The starting design is a 120-residue nanobody set against a SnoaL-like domain-containing protein from Actinomycetes.

Target: MTDDLHLRLQRLEDEREIARLIASYGPSVDSANADSAANLWTQDGTYDVEGWRMDSRDDVHAMVSSQSHRDLVATGCCHFLGPCVITVTGNTAVAMCESLVLLRRGDEYVVWRATANHFELDRLDAGWKIVARTSRLLNGNPEAHGLLRAGLAGERATL

Starting nanobody: QVQLQESGGGLVQAGGSLRLSCAASGSNVIDYVVDWDRQAPGKQRELVATINVVDNTKYADSVKGRFTISRDNAKNTVYLQMNSLKPEDTAVYYCNARPDFAVPDGNRYWGQGTQVTVSS

A model of the two together, with the target as the first chain:
């Protein structure tokens, strides 16, 4: 096989692995599986939700383990992440998706949040992991639009 | 960003009732977990009541059965209905907004507080 074919195959495998990793977030948090959710991040990886920042894998684990989150799961929720746009550059990647959070309120499901999600990822010996996830509400906020544009371009988020 | 303004405090006799309001602007109050806290002179601030983003409520044992937290989305306001008031309920009452996970007090959005005084 030529070096060009190996690089092309690696690109496809990387994109598929990243897509699987990101798609695992919703099921992990909706089943209150704190280990599965936290393991998507590097040890010092971050998650910034509207400026409230988790600064580590352990912080993500604590969020999913919290009574607040378990109450949400028990009442009913769905963190639905849409298809990702993925740009791989060597051992790093940028991914972007839109997401919906549906909550059960009484007998109805309501859309609580619609968000732009921007991911920076590294390929490590253990596989791809999230280094930074940034989420902003799609409520007309220009920061959210900036995340979508950066993601489409394969660029790091600048807020 | 959300700005919060409390109102509805005042002087009331023991056994009376008050309704506190926490009016939000800049963002929708439904997007946040809203707590009511209180602080009496010389005491630490304590959690009184919580309403989360799916309308689950929790109360401190000292107020359970007497106080009710609620939200009116049309008015972008969270209320604390306080019934059967006791002198021990005398405090400054604060509302605050946070995400549905733990954040330090400095990372929450706070109102300026409203005084409740319950006389014997």
């Amino acid at each position: 096989m030529t070096d060009d074919l190996h690089l092309r195959l690696q690109r496809l495998e990387d994109e598929r692995e990243i897509a699987r990793l990101i798609a695992s977030y919703g099921p992990s948090v909706d089943s209150a599986n704190a280990d599965s959710a936290a393991n998507l991040w590097t040890q010092d990886g971050t998650y910034d939700v509207e400026g409230w920042r988790m600064d580590s894998r352990d912080d993500v684990h604590a969020m999913v383990s919290s009574q607040s989150h378990r109450d949400l799961v028990a009442t009913g929720c769905c963190h639905f992440l849409g298809p990702c746009v993925i740009t791989v550059t060597g051992n790093t990647a940028v991914a972007m998706c839109e997401s919906l959070v549906l909550l059960r309120r009484g007998d109805e499901y309501v859309v609580w949040r619609a968000t732009a999600n921007h991911f920076e990822l590294d390929r490590l010996d253990a596989g791809w992991k999230i280094v930074a996830r940034t989420s902003r509400l799609l409520n007309g906020n220009p920061e959210a639009h900036g995340l979508l544009r950066a993601g489409l371009a394969g660029e790091r988020a600048t807020l | 960003q959300v700005q919060l303004q409390e109102s509805g405090g005042g002087l009331v006799q023991a056994g009376g009732s008050l309704r506190l309001s926490c009016a939000a602007s800049g963002s929708n109050v439904i997007d946040y977990v809203v707590d009511w806290d209180r602080q009496a002179p010389g005491k630490q601030r304590e959690l009184v009541a919580t309403i989360n983003v799916v309308d689950n409520t929790k109360y401190a044992d000292s107020v359970k059965g007497r106080f009710t937290i609620s939200r009116d989305n049309a008015k972008n306001t969270v209320y604390l209905q306080m019934n059967s008031l006791k002198p021990e309920d005398t405090a400054v009452y604060y509302c605050n907004a946070r995400p549905d996970f733990a954040v330090p007090d400095g990372n929450r959005y706070w109102g300026q507080g409203t005084q409740v005084t319950v006389s014997s």

Numbering runs sequentially along each chain, not by an antibody scheme. The binder's Tyr32 and CDR3 residues Pro99, Phe101, Val103, Asn107 and Tyr109 gather around target Trp52. In CDR2, Val53 and Val54 share a patch formed by the target's Leu72, Thr75, Leu103 and Trp112, while Lys58 makes a salt bridge with target Asp71. All structures and binding outcomes here are computer predictions, not measurements.

## Step 1

What does Tyr109Leu do to predicted affinity?

Result: It leaves it about the same. Leucine packs against target Trp52 as tyrosine does, so this CDR3 contact seems not to need a ring. The starting design remains the incumbent, our best so far.

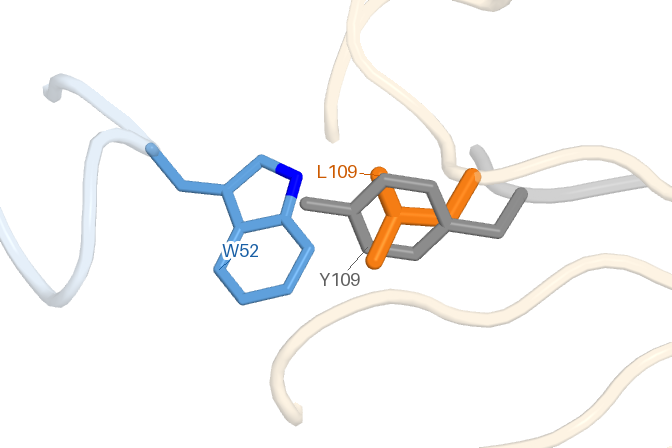
Tyr109Leu beside target Trp52, with the old side chain gray, the new one orange and target residues blue. Here and below, any dashes link polar atoms that lie close in one sampled model; only those that persist from model to model count as bonds in the text.

## Step 2

Is predicted binding lower or higher after Asn107Ile?

Result: Lower. Binder Asn107 makes a backbone hydrogen bond to target Trp52, and the variant cannot be placed reliably. Branched isoleucine may disturb the loop's shape.

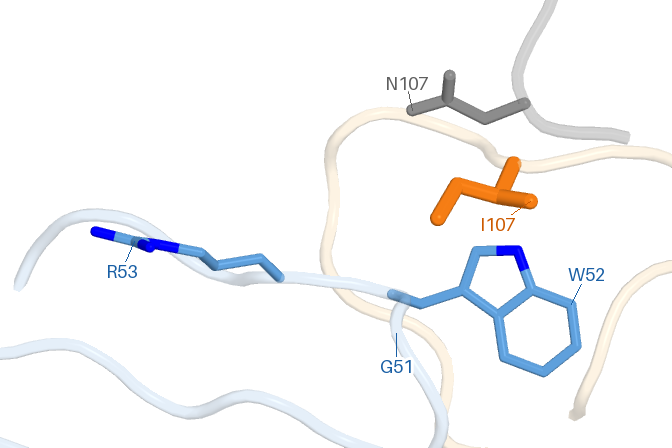
Asn107Ile, overlaid on the earlier pose, near target Gly51, Trp52 and Arg53.

## Step 3

How do Asp31Glu and Val53Leu together change modelled engagement?

Result: They leave it essentially unchanged. Binder residue 31 still only grazes the target. Leu53 keeps valine's contact with target Trp112 but loses the Leu103 packing and the backbone hydrogen bond to Arg105. Neither mutation is kept.

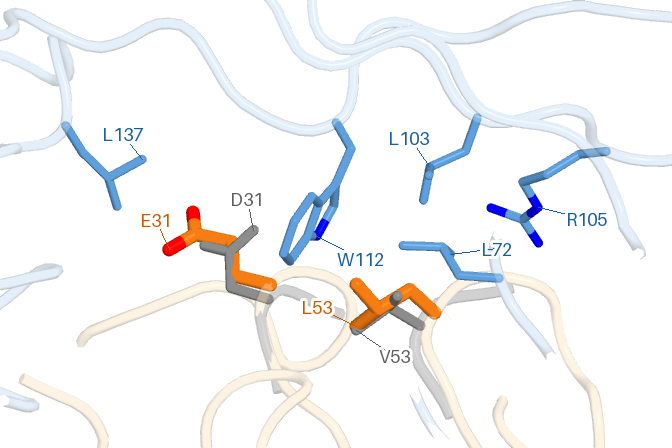
Val53Leu and Asp31Glu with target Leu103, Arg105, Trp112 and Leu137.

## Step 4

Is predicted binding enhanced by Ile30Gln with Val53Asp?

Result: No, diminished. Binder Ile30 lies against target Arg105, and Val53 against Leu103 and Trp112; the variant has no dependable pose. A charge in that greasy patch is plausibly costly, though either mutation could be responsible.

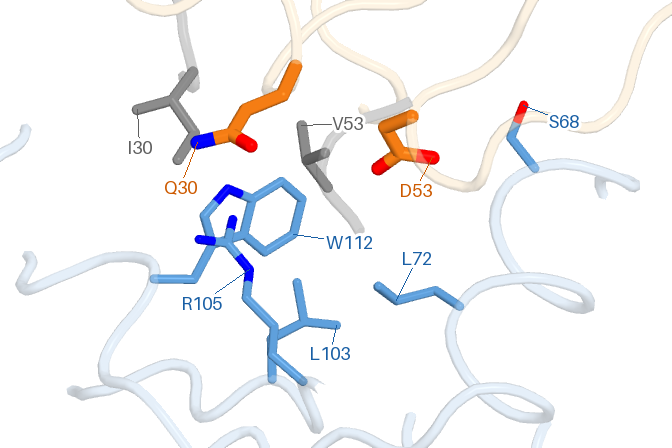
Val53Asp and Ile30Gln near target Leu72, Leu103, Arg105 and Trp112.

## Step 5

What happens to computed affinity with Val54Ala?

Result: It rises, making this the incumbent. Valine touches the target's Leu72, Thr75 and Leu103, alanine only Leu103. Contacts around target Trp52 also shift, with several lost. Removing a branched side chain may let CDR2 settle better, but the contacts alone don't explain the gain.

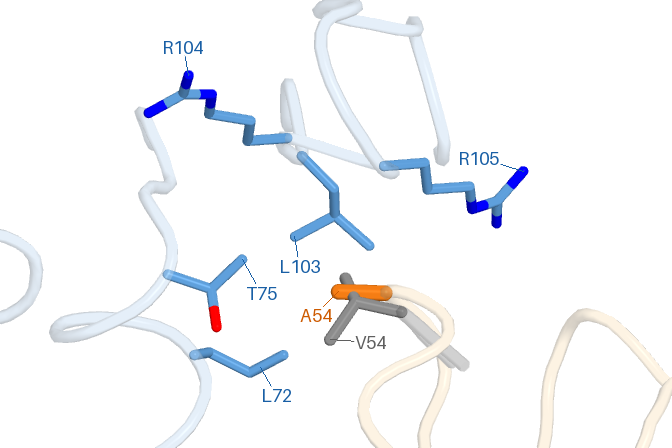
Val54Ala with target Leu72, Thr75 and Leu103.

## Step 6

Does Val103Phe make predicted binding lower or higher?

Result: Neither, so the incumbent stays. Valine now just brushes target Met54, whereas phenylalanine reaches Ala62 and Met63. Binder Phe101 meanwhile loses both methionines, so one contact may simply replace another.

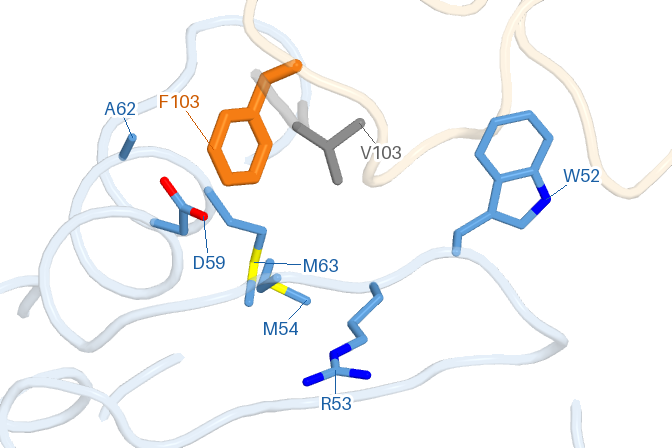
Val103Phe with target Met54, Ala62 and Met63.

## Step 7

How does Val53Leu on its own change the incumbent's modelled engagement?

Result: It weakens it sharply. Binder Val53 now nestles against the target's Leu72, Leu103 and Trp112, and no convincing pose emerges with leucine. Step 3 tolerated this mutation alongside Glu31 and Val54, so the room available probably depends on context.

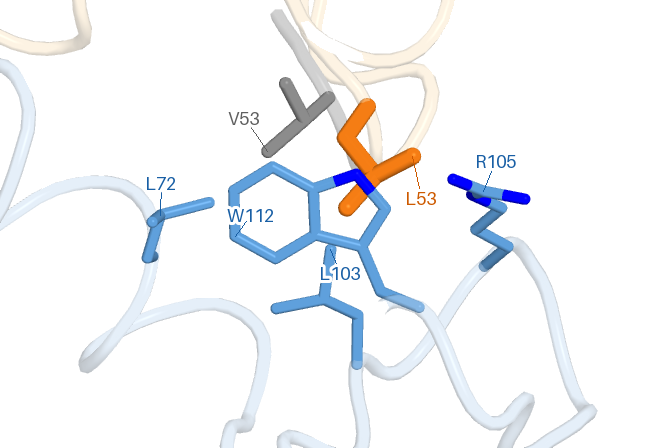
Val53Leu, overlaid on the earlier pose, with target Leu72, Leu103 and Trp112.

## Step 8

Does Ala54Asp enhance predicted binding?

Result: No, it greatly diminishes it. Alanine rests on target Leu103, while the aspartate variant finds no reliable placement. Stripping water from a carboxylate beside leucines is a likely penalty.

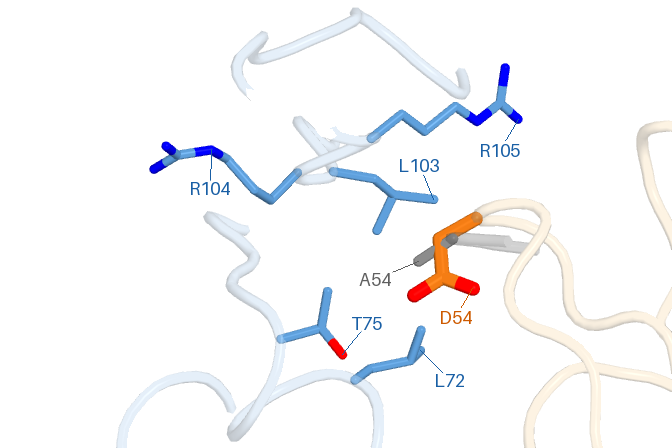
Ala54Asp near target Leu72, Thr75 and Leu103.

## Step 9

What does Tyr109Phe do to expected affinity?

Result: Very little, and it is not kept. Either ring packs on target Trp52, and several of the binder's starting contacts there return. As in step 1, the hydroxyl looks dispensable.

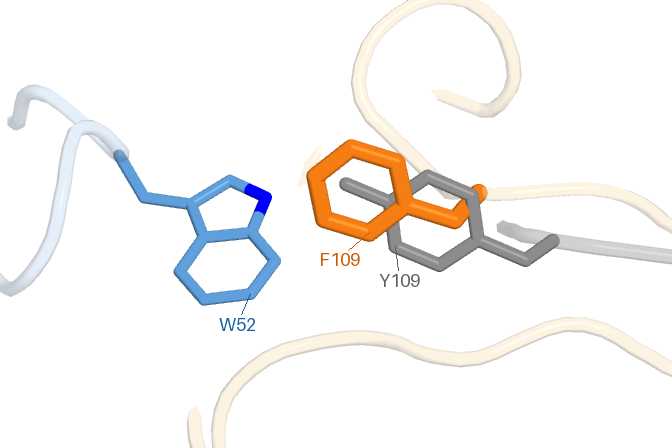
Tyr109Phe beside target Trp52.

## Step 10

Is computed binding lower or higher after Ala54Gln with Ala102Leu?

Result: Essentially the same, so both are set aside. Gln54 extends alanine's Leu103 contact to the target's Leu72 and Thr75, and hydrogen-bonds to the Gly76 and Arg104 backbone. Binder residue 102 gives up a faint touch on target Ser66. Position 54 can evidently hold a larger, neutral side chain, at least in this pairing.

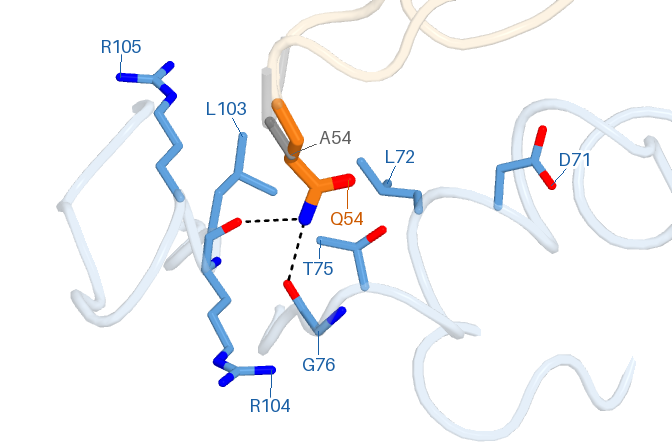
Ala54Gln with target Leu72, Thr75, Gly76, Leu103 and Arg104.

## Step 11

How does Asp100Arg change predicted engagement?

Result: It weakens it. Arginine keeps aspartate's packing on target Trp112, adds Leu72 and hydrogen-bonds to His69. Its bulk, or its positive charge near target Arg113, may outweigh those additions.

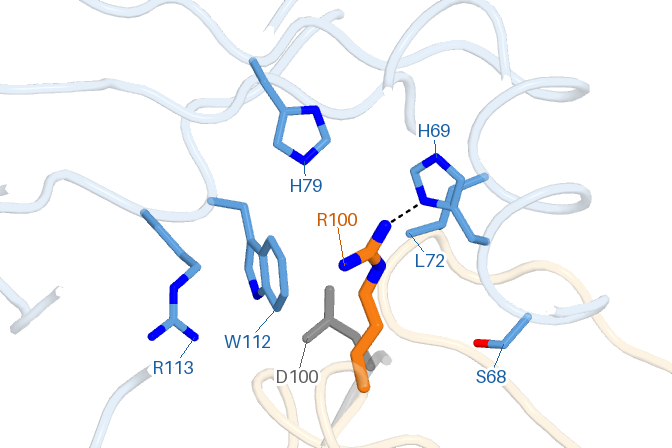
Asp100Arg with target His69, Leu72, Trp112 and Arg113.

## Step 12

Is modelled binding enhanced by Pro99Ala?

Result: No, diminished. Proline sits against target Trp52, whereas alanine makes no lasting contact, though binder Ala102 picks up that tryptophan. Proline probably supplies both packing and loop stiffness.

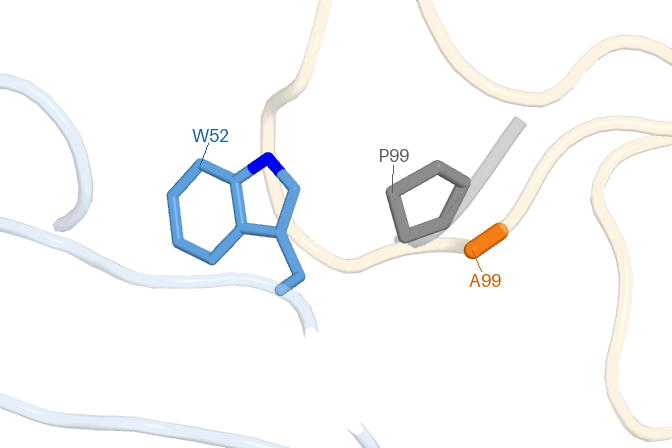
Pro99Ala beside target Trp52.

## Step 13

What does Phe101Trp do to predicted affinity?

Result: It leaves it about level, and phenylalanine stays. Both rings contact the target's Val49 and Trp52. Tryptophan trades Met54 and Met63 for Glu50, Trp112 and Arg113, and hydrogen-bonds to the Val49 backbone, apparently an even exchange.

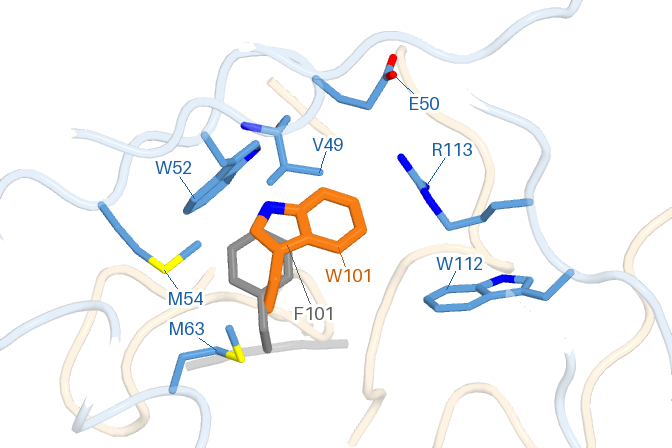
Phe101Trp with target Val49, Glu50, Trp52, Trp112 and Arg113.

## Step 14

Is expected binding lower or higher after Asp100Asn?

Result: Neither, and the incumbent holds. The side chain leaves target Trp112 for Ser68 and Leu72, hydrogen-bonding to the Ser68 backbone. A negative charge seems unnecessary here, so losing it is unlikely to explain step 11.

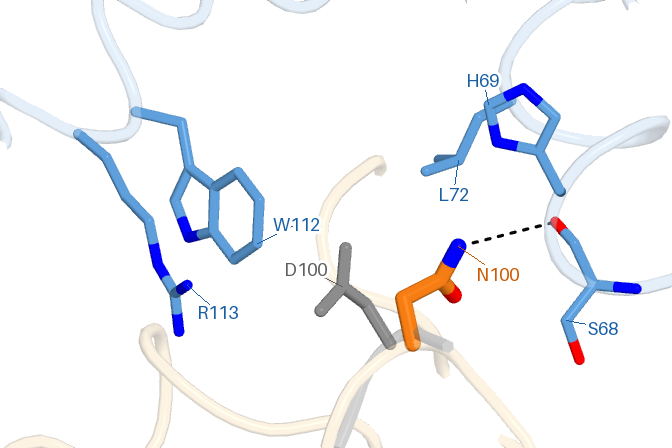
Asp100Asn with target Ser68, Leu72 and Trp112.

## Step 15

How do Asp31Tyr and Val103Phe together change modelled engagement?

Result: They strengthen it, giving a new incumbent. Where aspartate only skims the target, Tyr31 packs on Trp112, Arg113 and Leu137, surfaces well suited to an aromatic ring. Binder Phe103 covers target Ala62, Met63 and Ser66, again as Phe101 leaves the methionines. Val103Phe alone was neutral in step 6, which points to Tyr31, by itself or in partnership.

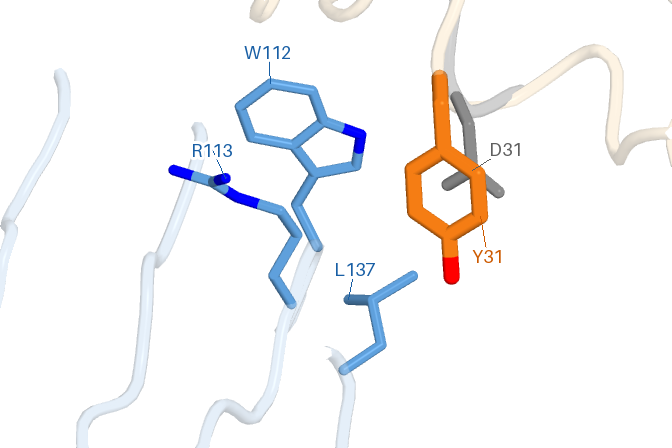
Asp31Tyr with target Trp112, Arg113 and Leu137.

## Step 16

Does Phe103Tyr enhance predicted binding?

Result: No, it is essentially unaltered, so phenylalanine remains. Tyrosine keeps target Ala62 but loses Met63 and Ser66, suggesting that this helix is forgiving about how the ring lies.

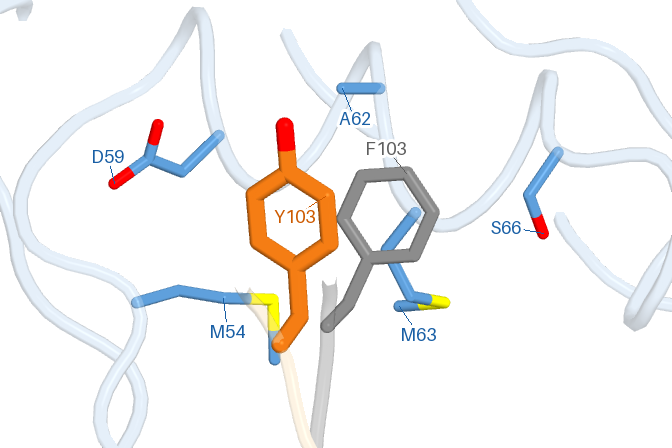
Phe103Tyr with target Ala62, Met63 and Ser66.

## Step 17

What do Asn52Ile and Val53Met do to computed affinity?

Result: They lower it steeply. Binder Asn52 lightly touches target Asp71 and Leu72, Val53 fills its hydrophobic patch, and the variant yields no trustworthy pose. Crowding at 53 would echo step 7, but the two mutations cannot be separated.

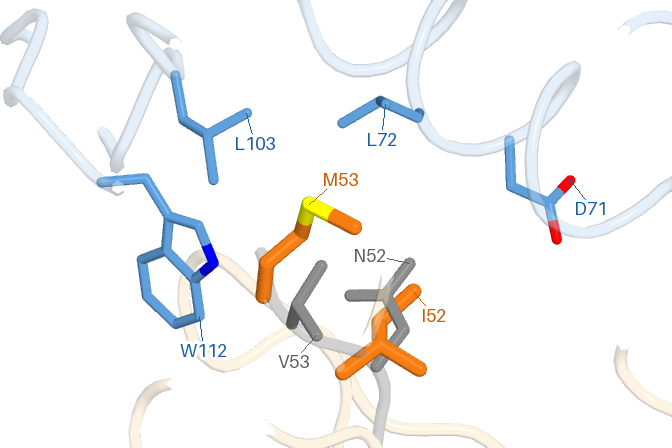
Val53Met and Asn52Ile near target Asp71, Leu72, Leu103 and Trp112.

## Step 18

Is predicted binding lower or higher after Asp105Pro?

Result: Higher, and the mutation is kept. Neither residue holds a steady contact with the target, so the interface offers no direct explanation. Proline may stiffen CDR3 in a useful shape.

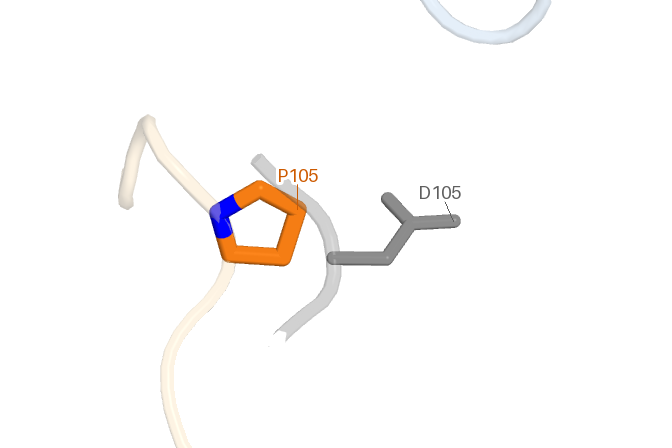
Asp105Pro, with no target residue close enough to be drawn.

## What this target wants

The best design carries Asp31Tyr, Val54Ala, Val103Phe and Asp105Pro. It has a confidently modelled interface and is predicted to bind far better than the start.

Final nanobody: QVQLQESGGGLVQAGGSLRLSCAASGSNVIYYVVDWDRQAPGKQRELVATINVADNTKYADSVKGRFTISRDNAKNTVYLQMNSLKPEDTAVYYCNARPDFAFPPGNRYWGQGTQVTVSS

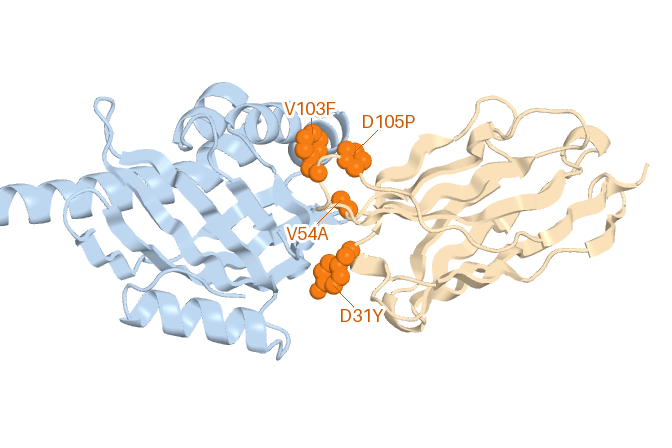
The final complex, target pale blue and binder pale orange, with side chains that differ from the start as orange spheres.

The predictions favor covering the target's two tryptophans with well-fitted, largely hydrophobic side chains. Around target Trp52, that means binder Pro99 and an aromatic at 101, with another ring at 103 against the Ala62–Met63 helix. Around target Trp112, it means tyrosine at binder position 31 and compact valine at 53, whose backbone bonds to target Arg105. Binder Lys58 keeps its salt bridge to target Asp71, though it goes untested.

Elsewhere on the binder, the predictions favor alanine at 54, aspartate or asparagine at 100, proline at 105 and asparagine at 107, while 109 accepts several hydrophobic residues. They disfavor charged or longer side chains at 53 in most settings tried, aspartate at 54, alanine at 99, arginine at 100 and isoleucine at 107. Extra contacts alone are no promise of better predicted binding.